A binder for the GyrI-like small molecule binding domain-containing protein of Methanobacterium faces a surface of mixed chemistry. Across the strands and loops of this site, nonpolar side chains lie among acidic and other polar groups, and the problem is to cover the former without stripping water from the latter and leaving them unpaired.

Target sequence: MSIEIGNRVFDGPHLLKDWDPLNFPSIYAILMKPDPKNEPESYQLLYICESSEFSELESGLDHPQYEYWFKEAGFKSNVYIGAHVMPNSTFEDRKLLKNALISMYEPVCNSQSNAP

Starting binder, 81 residues: SRLEREFASVIGRQESVLKIARPVYAEYKRARRRWKAGDRSPEVAEEIRDLEATQRRLSDKYAVIYAELQAVQEAMARAAQ

Here is the predicted structure of the unmutated complex.
């Protein structure tokens, strides 16, 4: 399953609670469903980051920003993740794409001060 | 169209690599934790080496598929002009 964000293909969306971090340099997108009951195929982008933010985590639920994603999503099974794997990318390569996507979509959780 | 089928095929191949890569990395992390905790047996060392080799093979495979995806997307963009 895949979703396109900013003309880039993201693997997912996957339920964050069921998703294990990858060992590939990636851009991650955190998503929620604004209306899961009536529009289960519609997602809202909450947060964009590059994969180093997940490198030592056992679970995506351990991410320092998880409480903000949860607050927007309303419940644990409404927090999703997509991954755009960028093989052989440097941190600077991923930072440029991350910042471009943040500028384009202005995800609500990226404006919450502690995002890199 | 032919390009749309090609795109779907490349996406499927990426998904297949990631389905294998996730549990491999989870196993690697567990083996590394055992090593750090003092379990320095030959069995743990071999497991770490094997998992590192598997991760390298998966990364190389993904890089090839990623380049193919870029080529297909470029062709689709050109066809849309």
């Amino acid at each position: 399953m895949s979703i396109e964000i900013g003309n880039r293909v993201f693997d997912g969306p996957h339920l964050l609670k069921d998703w294990d971090p990858l060992n590939f340099p990636s851009i991650y997108a955190i998503l929620m469903k604004p209306d899961p009951k009536n529009e289960p195929e519609s997602y809202q982008l909450l947060y964009i980051c590059e994969s180093s933010e997940f490198s030592e985590l056992e679970s995506g639920l351990d991410h320092p920003q998880y409480e903000y994603w949860f607050k927007e999503a309303g419940f644990k099974s409404n927090v999703y993740i997509g991954a755009h794997v960028m093989p052989n990318s440097t941190f600077e390569d991923r930072k440029l794409l991350k910042n471009a996507l943040i500028s384009m979509y202005e995800p609500v959780c990226n404006s919450q001060s502690n995002a890199p | 169209s032919r390009l749309e089928r090609e795109f779907a095929s490349v996406i499927g191949r990426q998904e297949s690599v990631l389905k294998i890569a996730r549990p491999v990395y989870a196993e690697y992390k567990r083996a590394r934790r055992r090593w750090k905790a003092g379990d320095r047996s030959p069995e743990v060392a071999e497991e770490i080496r094997d998992l590192e080799a598997t991760q390298r093979r998966l990364s190389d495979k993904y890089a090839v598929i990623y380049a193919e995806l870029q080529a297909v997307q470029e062709a689709m963009a050109r066809a849309a002009q």

All structures and binding effects described here are inferred by computation, and none is an experimental observation.

The minibinder meets the target with two helices. From the first, L18, A21 and Y25 rest against the target loop running from P21 to F24. From the second, Y62, A63 and Y66 cover the target stretch from H84 to P87. Each candidate is made from the best design so far and compared with it.

The first candidate changes R to L at position 22, in the first helix, and is predicted to bind far worse. Arginine forms a salt bridge with target D11 and lies against target L22. Leucine cannot pair with a charge, but the modelled complex is too uncertain to show what causes the loss. Arginine stays.

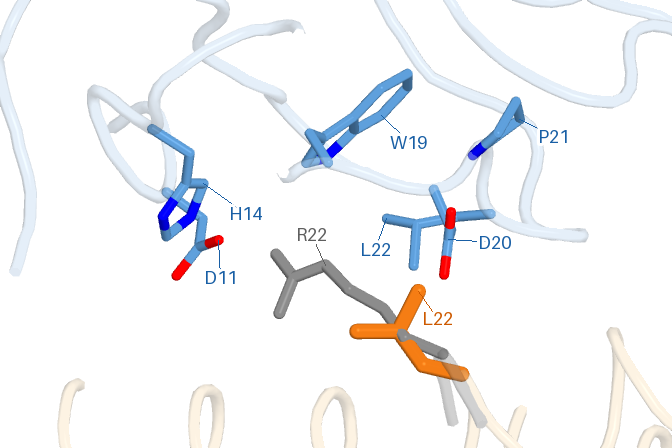
R to L at position 22, with the old side chain gray, the new one orange and target residues, including D11 and L22, blue. Each close-up shows one of several predicted models, with close polar atoms joined by dashes; the text goes by what most predictions agree on, which may be fewer bonds.

With L to I at position 69, in the second helix, predicted affinity falls. Both isomers touch V9 on a target strand, so the contacts do not explain the difference. Isoleucine branches closer to the backbone and may sit less comfortably in the helix. Leucine is retained.

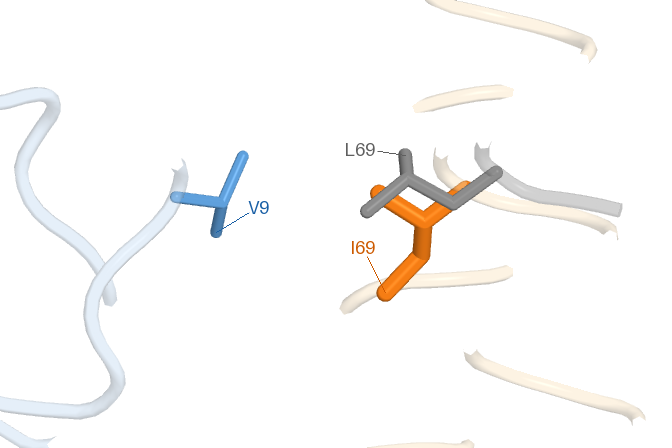
L to I at position 69, beside target V9.

The next candidate combines V to I at position 17 with A to K at position 26, and comes out ahead in the prediction. Position 17 gives up a marginal contact with target F24. At position 26, where alanine has no lasting partner, lysine reaches target D20 and forms a salt bridge. That charge pair is the likelier source of the gain, although the substitutions are not tested separately. Both are carried forward.

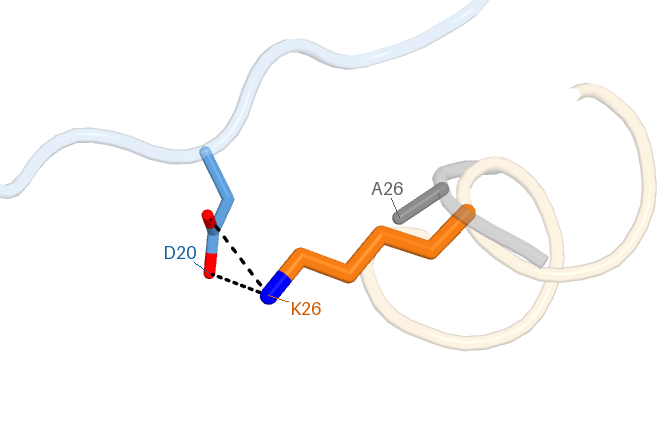
A to K at position 26, beside target D20.

Changing E to Y at position 15 and Y to H at position 66 is expected to hurt greatly. Binder E15 hydrogen-bonds to the backbone of target M1, whereas tyrosine only grazes target D11. Binder Y66 hydrogen-bonds to target H84 and covers H84, M86 and P87; the smaller histidine keeps only P87. Binder L69 also leaves target V9. Any relief from removing a negative charge near D11 appears to be outweighed, and neither substitution is kept.

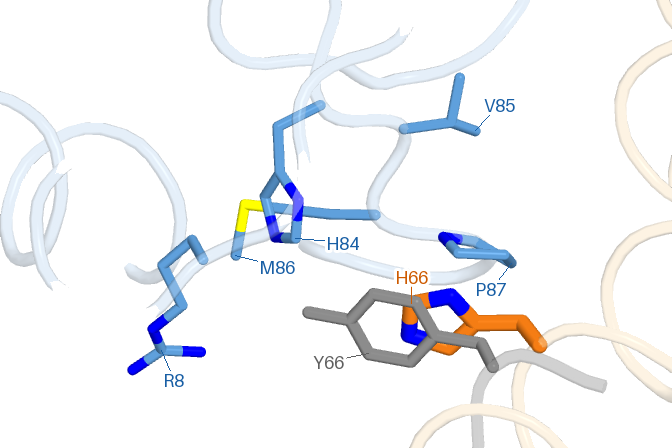
Y to H at position 66, with target H84, M86 and P87.

Predicted affinity falls steeply with I to F at position 11 and Y to W at position 66. Phenylalanine trades target V9 for M1, S2 and D11. Tryptophan keeps target P87 and hydrogen-bonds to the V85 backbone, but gives up H84 and M86. Binder E15 and L69 lose packing too, suggesting that the larger rings shift the helices. The pair is discarded.

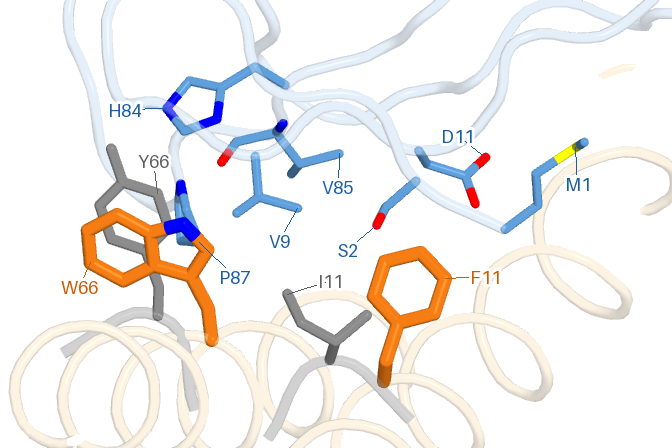
Y to W at position 66 and I to F at position 11, with target M1, V9, D11, H84, V85 and P87.

A candidate with A to F at position 21 comes out far behind in the prediction. Alanine sits against target F24. Phenylalanine spreads over L22 and N23 as well, but binder Q55 loses its hydrogen bond to target N23. The ring probably crowds a place where a methyl group already fits, so touching more residues brings no benefit. Alanine remains.

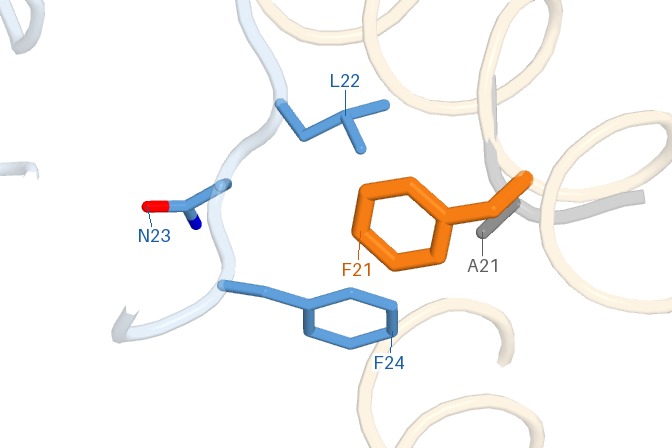
A to F at position 21, with target L22, N23 and F24.

Changing K to L at position 29 leaves predicted affinity about the same. Lysine only brushes target P21 and E56, while leucine rests on E56 and E58. Binder R30 gains a salt bridge to target E58 and binder R33 a hydrogen bond to the E56 backbone, but binder Y66 loses its hold on target H84. Gains and losses may cancel, and the substitution is not adopted.

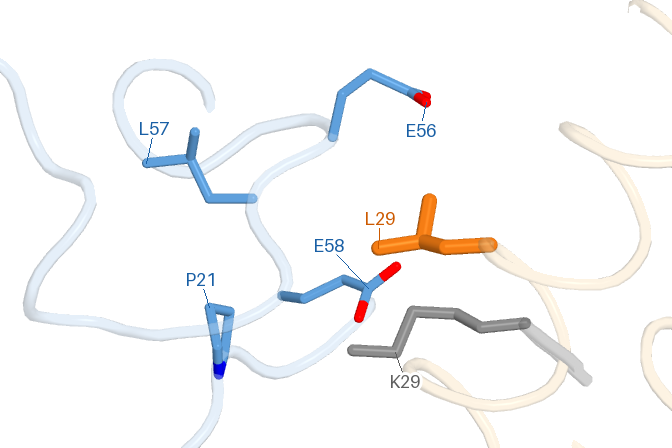
K to L at position 29, with target P21, E56, L57 and E58.

The candidate with S to L at position 59 is predicted to bind better. From the second helix, serine touches only target F24, whereas leucine reaches F24, P25 and P87. These nonpolar rings belong to separate loops, and leucine plausibly fills the space between them, shielding them from water. This becomes the best design so far.

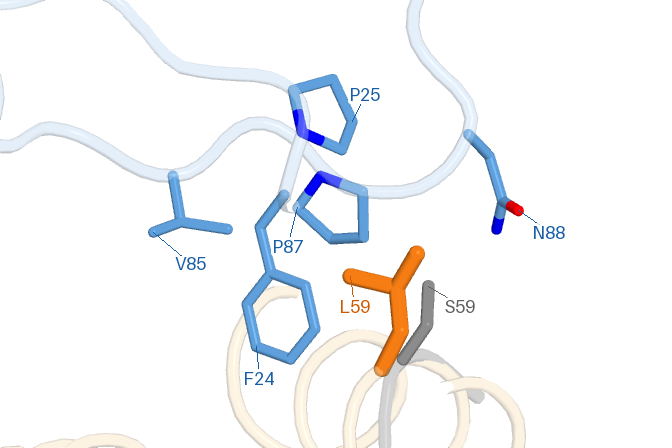
S to L at position 59, with target F24, P25 and P87.

Together, A to F at position 21 and Y to L at position 25 are expected to hurt. Position 21 still meets target F24, but leucine at 25 covers only target L22 and N23, missing the P21 that tyrosine reaches. Binder L18 loses target F24 and binder R22 loses its salt bridge. New hydrogen bonds from binder E15 and K29 apparently do not compensate, so both substitutions are dropped.

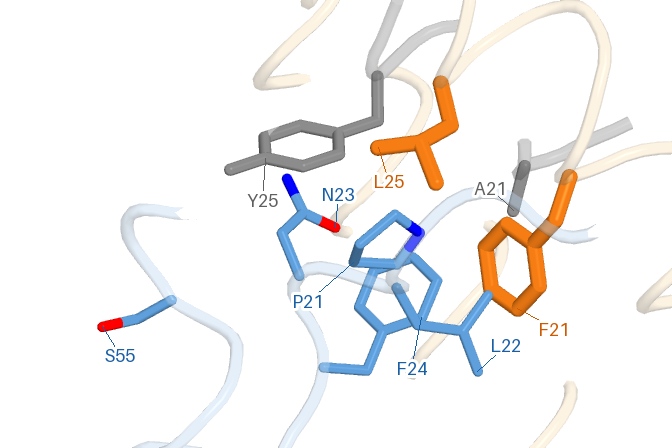
Y to L at position 25 and A to F at position 21, with target P21 through F24.

Predicted affinity rises with R to A at position 22 and E to Q at position 46. Alanine surrenders the salt bridge to target D11 and only skims D20, P21 and L22; position 46 has no persistent target contact in either form. Elsewhere, binder K29 gains a hydrogen bond to the backbone of target L57 and binder Q55 settles against target N23, although binder Y66 loses its hydrogen bond to target H84. A small residue at 22 may let the helix seat better, which would fit the poor result with leucine, but the charge removed at 46 could also contribute. Both are kept.

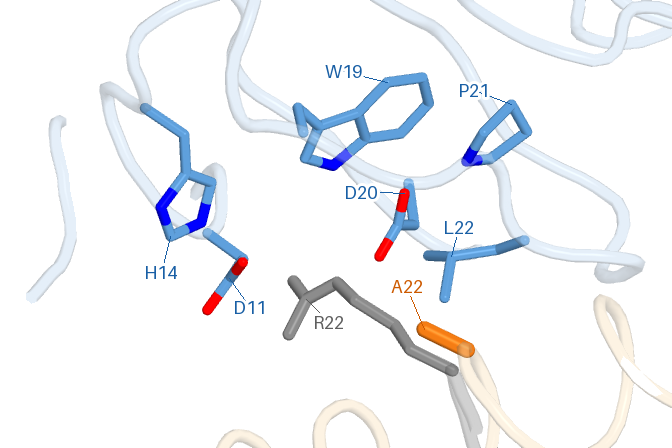
R to A at position 22, with target D11, D20, P21 and L22.

With L to H at position 18, the design is predicted to bind worse. Leucine lies against target D11, L22 and F24. Histidine adds a hydrogen bond to D11 but lets go of F24, which binder I17 and L58 now touch. The new bond probably fails to repay the cost of burying a polar ring, and leucine stays.

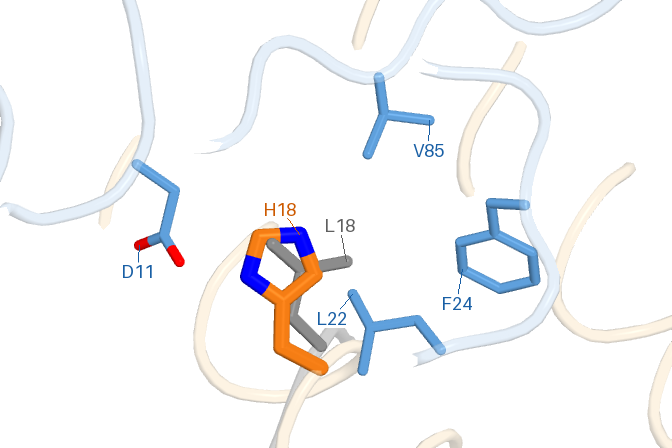
L to H at position 18, with target D11, L22, F24 and V85.

The substitution of Y to I at position 66 comes out behind in the prediction. Tyrosine spans target H84 and P87, while the shorter isoleucine reaches only P87, and binder Y62 loses its own contact with that proline. Nonpolar character alone seems insufficient here without the reach and shape of tyrosine, which is retained.

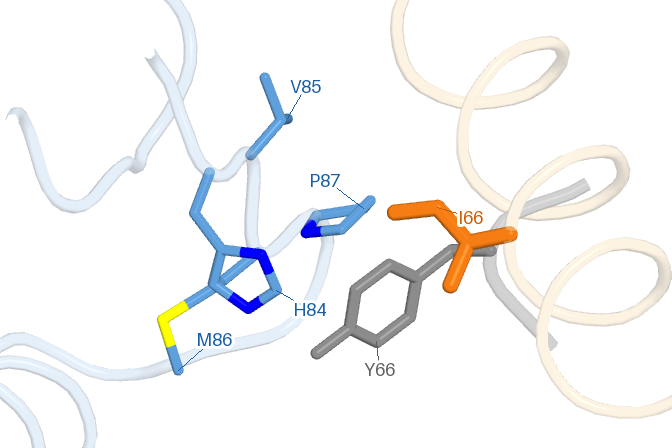
Y to I at position 66, with target H84 through P87.

Combining I to T at position 11 with L to N at position 18 sends predicted affinity down sharply. Position 11 stays at the fringe of target S2 and V9. Asparagine, like histidine, hydrogen-bonds to target D11 and loses F24. The repeated pattern suggests that position 18 needs a nonpolar side chain, though threonine may share the blame. Neither is adopted.

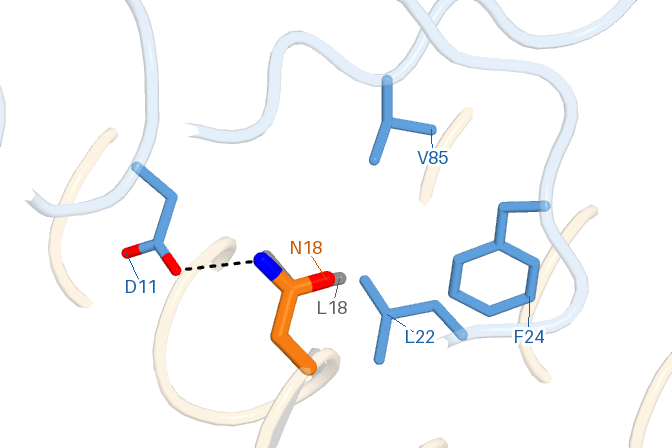
L to N at position 18, with target D11, L22, F24 and V85.

A candidate carrying I to R at position 17 and Y to M at position 25 is predicted to bind worse. Arginine loses isoleucine's faint contact with target F24. Methionine keeps target L22 and N23 but exchanges P21 for E56, and binder K26 and K29 lose their bonds to target D20 and L57. Both replacements of binder Y25 thus lose P21, hinting that the ring helps position the helix, though neither is tested alone. The pair is set aside.

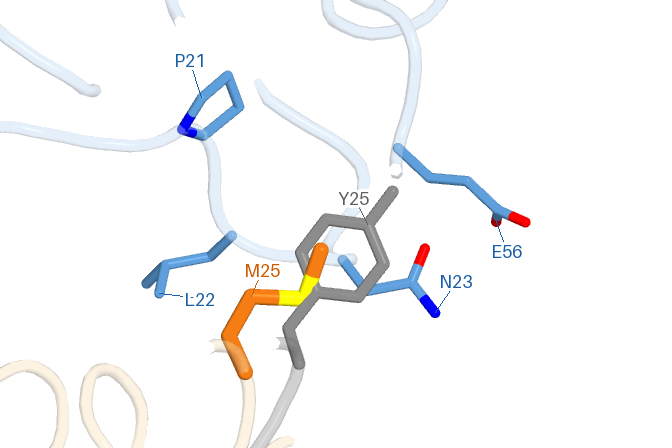
Y to M at position 25, with target P21, L22, N23 and E56.

Changing I to L at position 11 and L to V at position 59 is expected to hurt severely. Position 11 again only brushes target S2 and V9. Valine keeps target F24 but falls short of P25 and P87, as serine does. Lost reach at 59 is the more evident explanation, although position 11 cannot be excluded. The best design so far is unchanged.

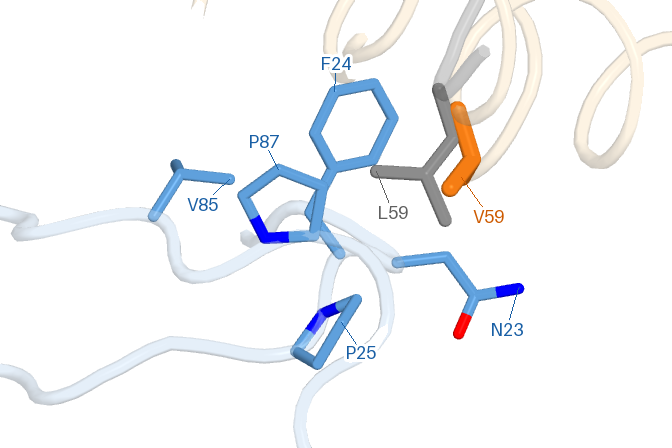
L to V at position 59, with target F24, P25 and P87.

With F to I at position 7 and K to R at position 29, the candidate comes out roughly level in the prediction. Isoleucine loses phenylalanine's contact with target V9. Arginine replaces a hydrogen bond to the backbone of target L57 with packing and a salt bridge at E58. The effects may offset each other or may both be small, and neither substitution is carried forward.

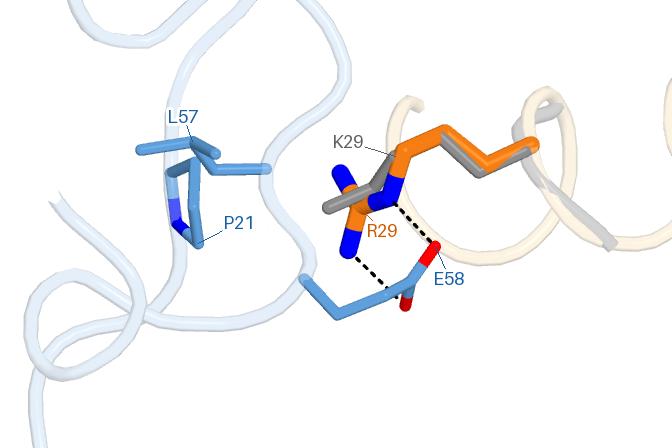
K to R at position 29, with target P21, L57 and E58.

For L to H at position 18 paired with K to R at position 26, predicted affinity falls. Arginine preserves the salt bridge to target D20, while histidine again gains a hydrogen bond to target D11 and loses F24. Since histidine alone is expected to hurt, it could account for the result. Neither is kept.

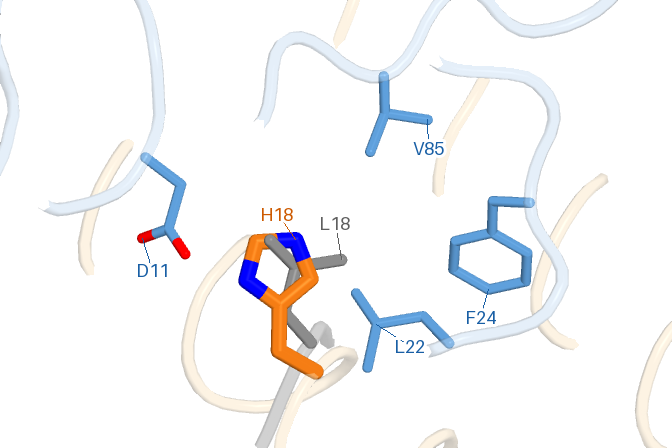
L to H at position 18, with target D11, L22, F24 and V85.

The best design overall carries V to I at position 17, R to A at 22, A to K at 26, E to Q at 46 and S to L at 59. It is predicted to bind far better than the starting binder, and its interface is modelled with confidence.

Final sequence: SRLEREFASVIGRQESILKIAAPVYKEYKRARRRWKAGDRSPEVAQEIRDLEATQRRLLDKYAVIYAELQAVQEAMARAAQ

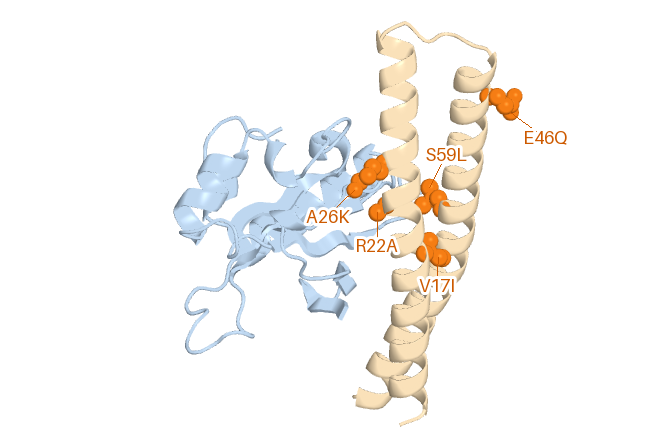
The whole final complex, with the target pale blue, the binder pale orange and the side chains that differ from the start as orange spheres.

For this target, the predictions favor a closely fitted nonpolar center around its F24. On the binder, that means leucine at 18, a small alanine at 21, and a leucine at 59 long enough to reach target P25 and P87 as well. Tyrosines are favored on either side, at 25 against target P21 through N23 and at 66 across target H84 and P87, with leucine at 69 against target V9. Polar contacts complete the interface: binder K26 pairs with target D20, binder R33 with target E58, and binder Q55 with target N23. Binder position 29 appears tolerant, and the salt bridge from position 22 can be given up, with alanine accepted there and leucine disfavored.

The predictions argue against polar side chains at binder position 18, even when they bond to target D11, and against a bulky ring at 21, shorter residues at 59 and the replacements tried for either tyrosine. An added contact is favored only when the surrounding fit can accommodate it.